# Reshaping a minibinder against a DUF1330 protein

The surface we are covering is an exposed strand, the loop that follows it and the side of a neighboring helix. It belongs to a DUF1330 domain-containing protein from Bacteroidota, and our 85-residue minibinder lays its first strand alongside the target's.

Here is the target: MQLIQIFLPLIEKETKDFARNLYTEIRKELMENFGGITTYTRSPATGLWKEESDKTVKDKIIIYEVMAEDLNRDWWKQYKQNLEEQFQQDEIIIRTWKIDVL

And here is the starting binder: GPEEVEHWFNAGISAALRIRLIRWALKSFGVTSADDRQRIAEELAAFVKNAKSGLVALRFTVDGKRFRFDYDVDEKVAVLRELPN

Structure prediction before any mutation:
């Protein structure tokens, strides 16, 4: 099997409904194609973020993780490009490696 | 900062795959007994099968850890999370 991790940027827009819809549609598509996803979200510690008061640094990391029998490289290449357009990023990091599920 | 982990499931997948994914999620949360993982995964799969409409939730405790399983019947999406103390 292949373990695939997508590193998604945090969207800090005034309209949180737009950002929520984007993440929801990504989850829906991944669940439809792979049966399930694992999400990892690291929240900053309350009251320990001095950079948040200057509004320039965030410590929120979002990882969407799926498992697949095979790695469909053409599908992932196209999907990576779609994510880069949706997030307006030069590159969205997608990591993959072989695993055994016991 | 603290890491939040959520396991999301397509409820339209086979029952066998659903049970396997739930067992896996429980193992990732530190449920060490294979018998406990299997029993709980079967119970959650039955909960998904029997739910009729809306957003429904199940809370449970295993190995001193608290969990919540949310199922959106209309969207066919389930989520498993560990709850804080």
């Amino acid at each position: 099997m292949q373990l695939i991790q997508i590193f998604l940027p945090l969207i800090e827009k005034e309209t949180k409904d737009f950002a929520r819809n984007l993440y929801t549609e990504i989850r829906k598509e991944l669940m439809e194609n792979f049966g399930g996803i694992t999400t990892y979200t690291r929240s900053p510690a309350t009251g320990l973020w001095k950079e948040e008061s200057d509004k320039t640094v965030k410590d929120k990391i979002i990882i969407y993780e799926v498992m697949a029998e095979d790695l469909n490289r053409d599908w992932w290449k196209q999907y990576k490009q779609n994510l880069e357009e949706q997030f307006q990023q030069d590159e969205i990091i997608i990591r993959t490696w072989k695993i055994d599920v016991l | 900062g603290p890491e939040e982990v959520e396991h999301w499931f397509n409820a339209g997948i086979s029952a066998a795959l659903r049970i396997r994914l739930i067992r896996w999620a429980l193992k990732s949360f530190g449920v060490t007994s294979a018998d406990d993982r299997q029993r709980i995964a079967e119970e959650l799969a039955a909960f998904v099968k029997n739910a009729k409409s809306g957003l429904v939730a199940l809370r449970f405790t295993v190995d001193g850890k608290r969990f919540r399983f949310d199922y959106d019947v209309d969207e066919k999406v389930a989520v498993l999370r560990e709850l804080p103390n």

Every structure and outcome we discuss comes from computation, with no experiment behind it. We compare each variant with the parent, the best design so far. Residues are the binder's unless I assign them to the target.

## W24F

We begin in the first helix, where W24 rests against target M67 and V101. Against the parent, W24F likely ties on binding. Phenylalanine reaches the same two residues, so a smaller aromatic ring seems sufficient. We keep tryptophan.

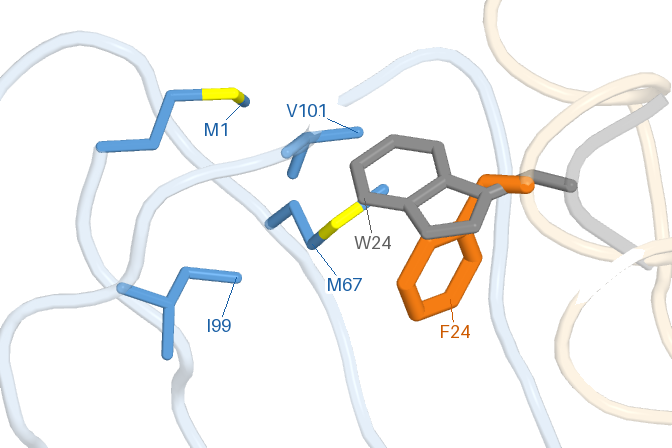
W24F near target M67 and V101, with the old side chain gray, the new one orange and target residues blue. Here and below, any dashes link polar atoms that lie close in one sampled model; only those that persist from model to model count as bonds in the text.

## V5L

V5, in the first strand, leans on target Y40. The swap to leucine likely disfavors complex formation, and strongly. The model can no longer place the binder reliably, so we have no contacts to inspect. Valine branches close to the backbone and favors strands, which may matter here.

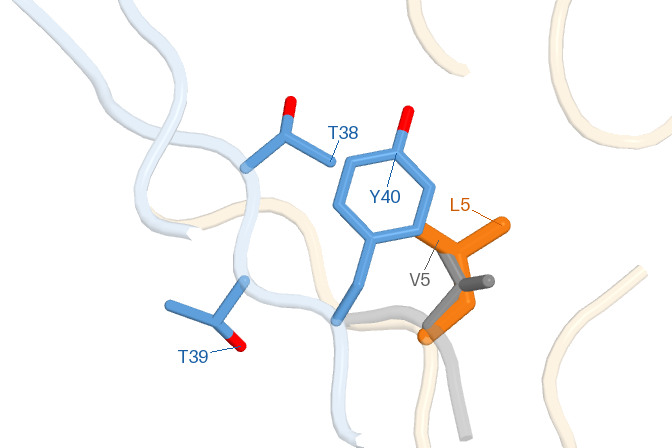
V5L beside target T38, T39 and Y40.

## N10K

Further along the strand, N10 touches target M31 and G35, hydrogen-bonding to the backbone of each. With lysine here, predicted affinity is compromised. No dependable pose emerges; perhaps a long, charged chain fits poorly so near the target's backbone.

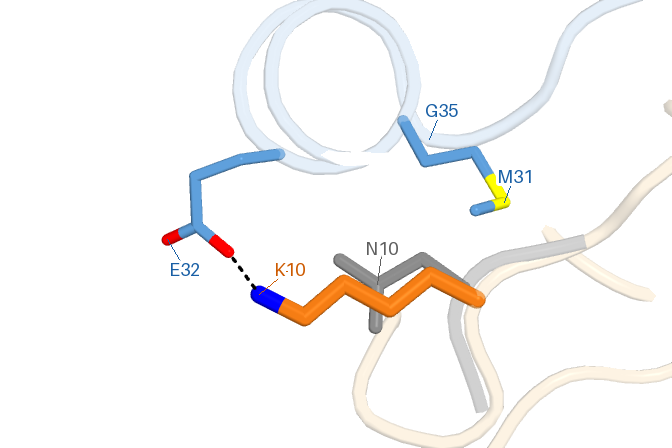
N10K near target M31, E32 and G35.

## E4R+F9R

These swaps put two arginines in the first strand. E4 pairs through its backbone with target T41, while F9 only grazes target M31, G35 and G36. The variant shows greatly reduced predicted binding. Its placement is uncertain, and we cannot separate the swaps, though losing the aromatic F9 might unsettle the binder's own fold.

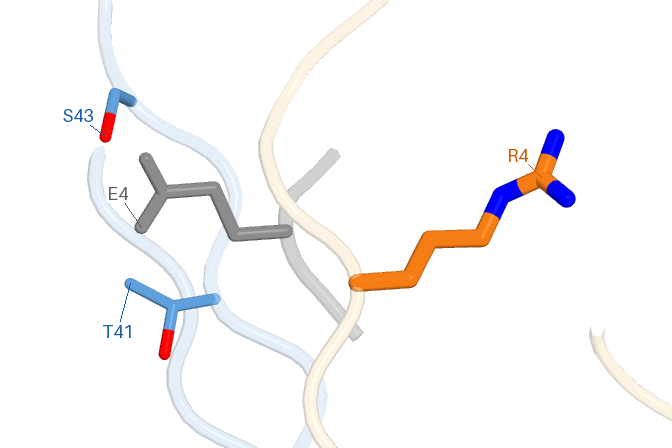
E4R, overlaid on the parent's pose, near target T41 and S43.

## E6W+H7Q

E6 pairs with the backbone of target T39, and H7 both touches and hydrogen-bonds to target T38. Against the parent, E6W+H7Q likely loses heavily on binding. Again there is no trustworthy pose. Added bulk or the loss of histidine could each disturb the middle of the paired strands.

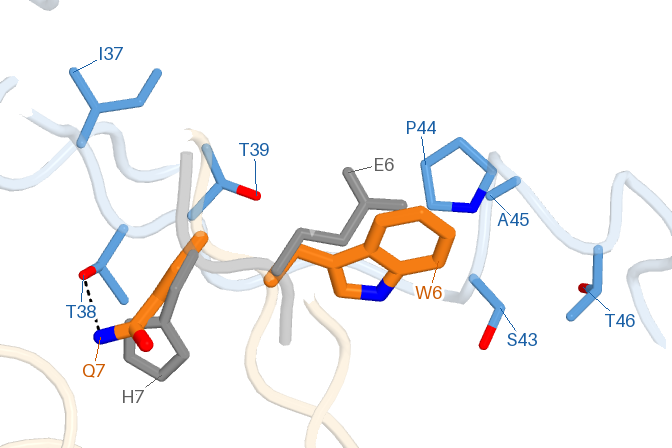
E6W+H7Q near target T38 and T39.

## N10S

Now we shorten N10, the asparagine against target M31 and G35. Serine likely leaves complex formation about the same. It keeps the packing and backbone pairing with target G35 but lets go of M31. Elsewhere, E3 reaches target R42 and E6 adds a hydrogen bond to target T39. Asparagine's bond to target M31 therefore looks dispensable, or can be offset. The parent stands.

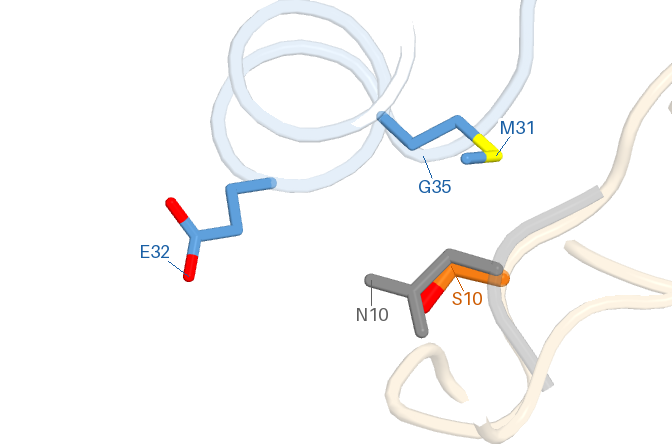
N10S near target M31, E32 and G35.

## E3L

In the loop before the first strand, E3 lies against target Y40. With leucine here, predicted affinity improves. L3 packs against both Y40 and R42 of the target, and the backbone of G1 gains a hydrogen bond to that arginine. A nonpolar side chain plausibly suits the tyrosine ring and arginine's hydrocarbon stem better than a carboxylate does. We carry E3L forward in a new parent.

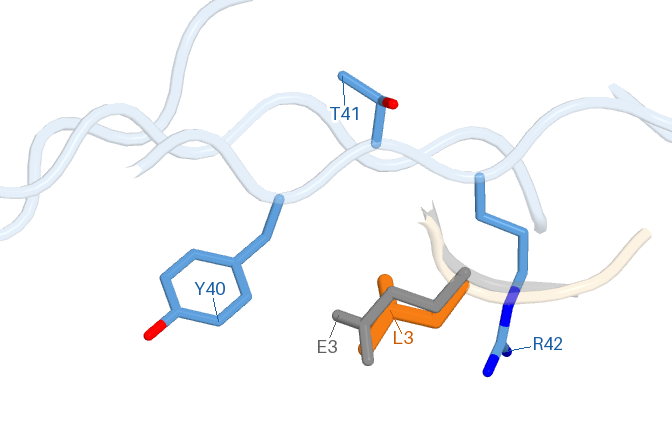
E3L beside target Y40, T41 and R42.

## L21E+E75F

L21, in the first helix, sits against target G35, and E75, in a loop, forms a salt bridge with target K28. This variant shows much weaker predicted binding. E21 only brushes target G35 and G36, F75 finds no lasting partner, and N10 stops packing against target G35. Both the lost nonpolar cover and the lost charge pair could contribute.

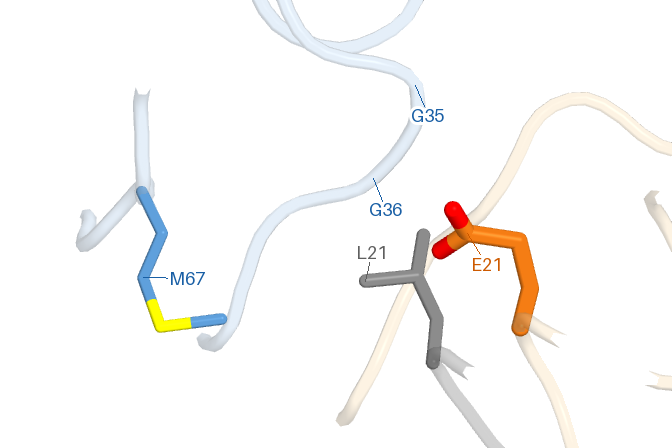
L21E near target G35, G36 and M67.

## L3W+L21E

Here we enlarge L3, which covers target Y40 and R42, and again put glutamate in place of L21 beside target G35. Against the parent, the pair likely loses on binding. W3 extends its reach to target T41 and I63, and E21 still touches target G35. G1 loses its hydrogen bonds to target R42 and S43, although P2, E4 and K27 gain contacts. The large ring may displace the binder's tip, or the glutamate may resist burial.

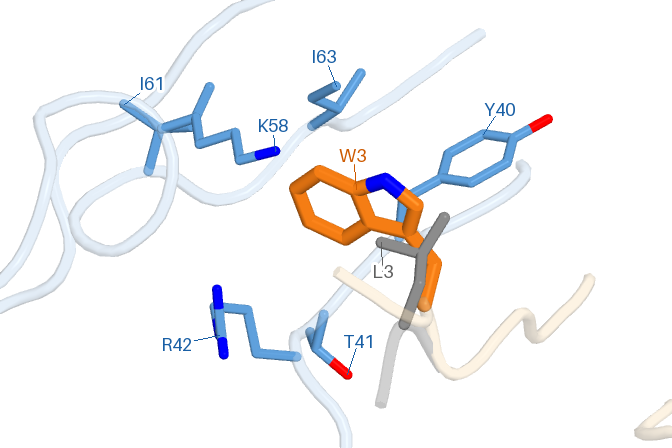
L3W near target Y40, T41, R42 and I63.

## E6S+E75W

These swaps remove two glutamates: E6, paired with the backbone of target T39, and E75, the partner of target K28. Together they likely disfavor complex formation. S6 preserves the pairing, but W75 makes no stable contact with the target. The missing salt bridge is a reasonable suspect, as it was with E75F, though neither swap at 75 appears alone.

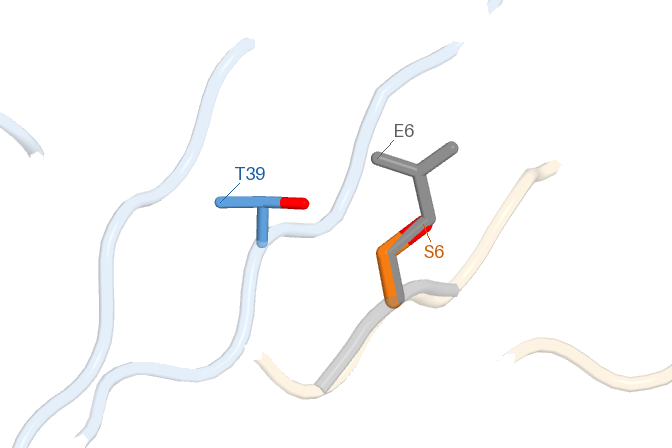
E6S beside target T39.

## L3F+N10L

We now change both ends of the paired stretch, L3 over target Y40 and R42, and N10 at target M31 and G35. Predicted affinity is compromised. F3 adds target T41 and I61 to its neighbors, while G1 loses its backbone bond to target S43. L10 touches target M31 and E32 and still pairs with G35, but cannot form a side-chain hydrogen bond. Either swap could be responsible; notice that wider packing does not guarantee a better prediction.

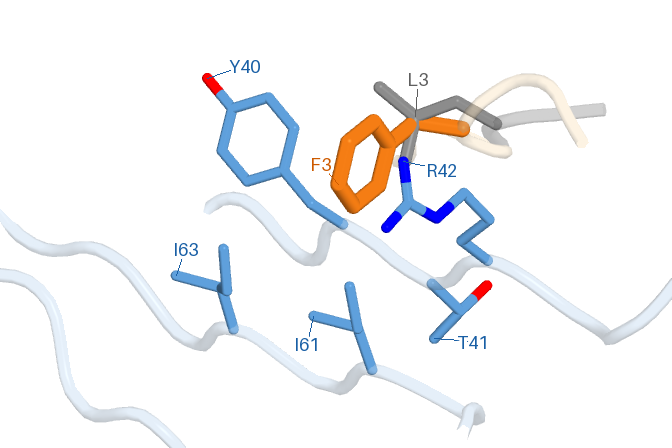
L3F near target Y40, T41, R42 and I61.

## L3H+V77D

Both swaps replace nonpolar residues: L3 against target Y40 and R42, and V77, in the fourth strand, against target M31. The variant shows sharply reduced predicted binding. D77 keeps that methionine contact and forms salt bridges with target R27 and K28, and E6 gains a hydrogen bond to target T39. But H3 loses target Y40, G1 loses both its hydrogen bonds, and W8 loses one to target T39. The new charge pairs apparently cannot repay those losses and the possible cost of burying aspartate.

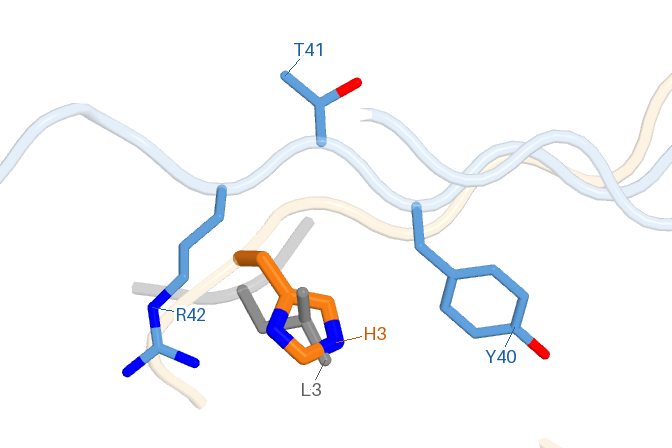
L3H beside target Y40, T41 and R42.

## L3I+N10Q

Next come two conservative swaps, at L3 beside target Y40 and R42 and at N10 beside target M31 and G35. Against the parent, the combination likely loses on binding. I3 touches only target Y40. Q10 keeps its backbone pairing and touches target M31, but loses the hydrogen bond to that methionine and the packing on target G35. Shape may matter at either site, even when the chemistry is similar.

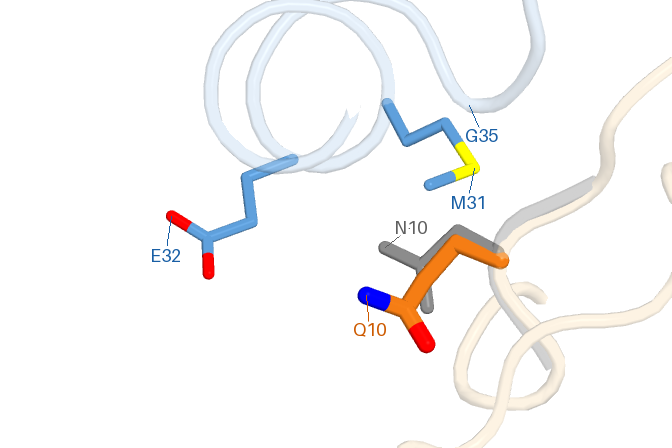
N10Q near target M31, E32 and G35.

## E4K+V77I

We reverse the charge of E4, whose backbone pairs with target T41, and enlarge V77 against target M31. This likely leaves complex formation essentially unaffected. Both contacts persist, as we might expect for a backbone bond and a similar nonpolar side chain. The tolerance of lysine also hints that positive charge at position 4 does not by itself explain E4R+F9R. We keep the parent.

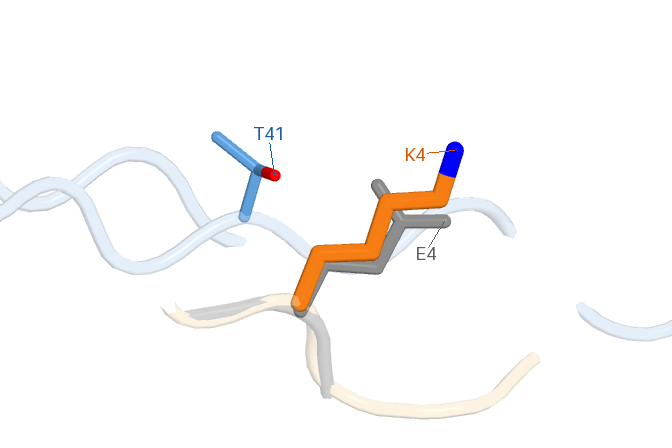
E4K beside target T41.

## N85Q

N85, the binder's C-terminal residue, has no persistent contact with the target. With glutamine here, predicted affinity is about unaltered. Q85 also stays clear of the interface. A salt bridge appears between R20 and target E69 without evident benefit, and we leave the swap behind.

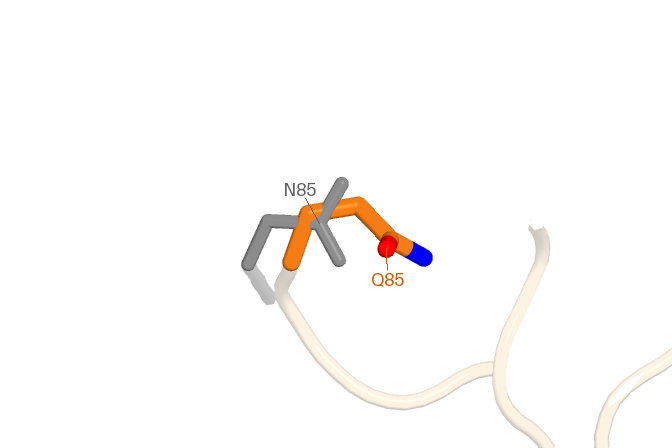
N85Q, with no target residue close enough to draw.

## L17R+V48I

L17 sits in the first helix and V48 in the second, and neither holds a regular contact with the target. The variant shows improved predicted binding. R17 hydrogen-bonds to the backbone of target F34, at the end of the target's helix, where exposed carbonyls can welcome arginine. I48 remains out of contact. The new bond is an attractive explanation, but isoleucine could help inside the binder, and we cannot divide the credit. Both swaps join the parent.

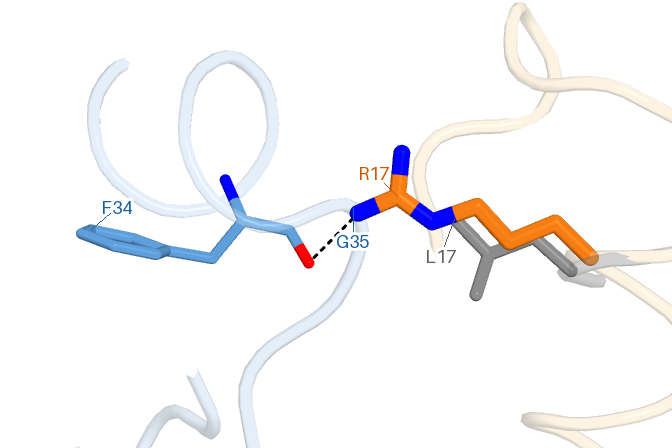
L17R near target F34 and G35.

## N10V

We replace N10, still against target M31 and G35, with valine. Against the parent, N10V likely loses on binding by a wide margin. V10 touches both residues and keeps the backbone pairing, but the hydrogen bond to target M31 goes, and I13 slips off target G35. Serine gave up that same bond without a net cost, so its loss is an incomplete explanation. A branched, nonpolar side chain may simply fit this corner badly.

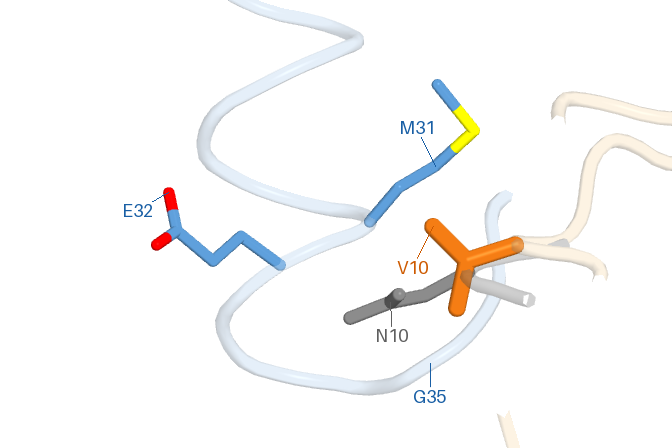
N10V near target M31, E32 and G35.

## E3L+L17R+V48I and what the target wants

The best design carries these three swaps. Its modelled interface is confident, and it is predicted to bind far better than the starting binder.

Here is its sequence: GPLEVEHWFNAGISAARRIRLIRWALKSFGVTSADDRQRIAEELAAFIKNAKSGLVALRFTVDGKRFRFDYDVDEKVAVLRELPN

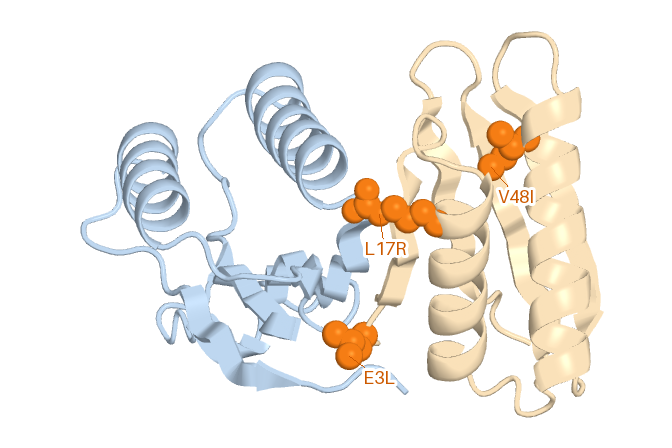
The final complex, with the target pale blue, the binder pale orange and the side chains that differ from the start as orange spheres.

The predictions favor an intact strand pairing, with binder positions 4, 6, 8 and 10 bonded to the backbone of target T41, T39, I37 and G35. H7 engages target T38, and W8, which we never vary, covers target R27, M31, I37 and T39.

Beside target Y40, they favor leucine at 3 and valine at 5. At 10, they favor a small polar residue, asparagine or serine. Either tryptophan or phenylalanine serves at 24, against target M67.

The evidence from paired swaps is less direct. It supports arginine at 17 reaching target F34, together with isoleucine at 48. It also supports leucine at 21 against target G35, glutamate at 75 facing target K28, and valine or isoleucine at 77 against target M31.

The clearest things to avoid are leucine at 5 and lysine or valine at 10. Be cautious, too, with aromatic rings at 3 or 75 and acids at 21 or 77: every variant carrying one is predicted to bind less well, even when it makes new contacts.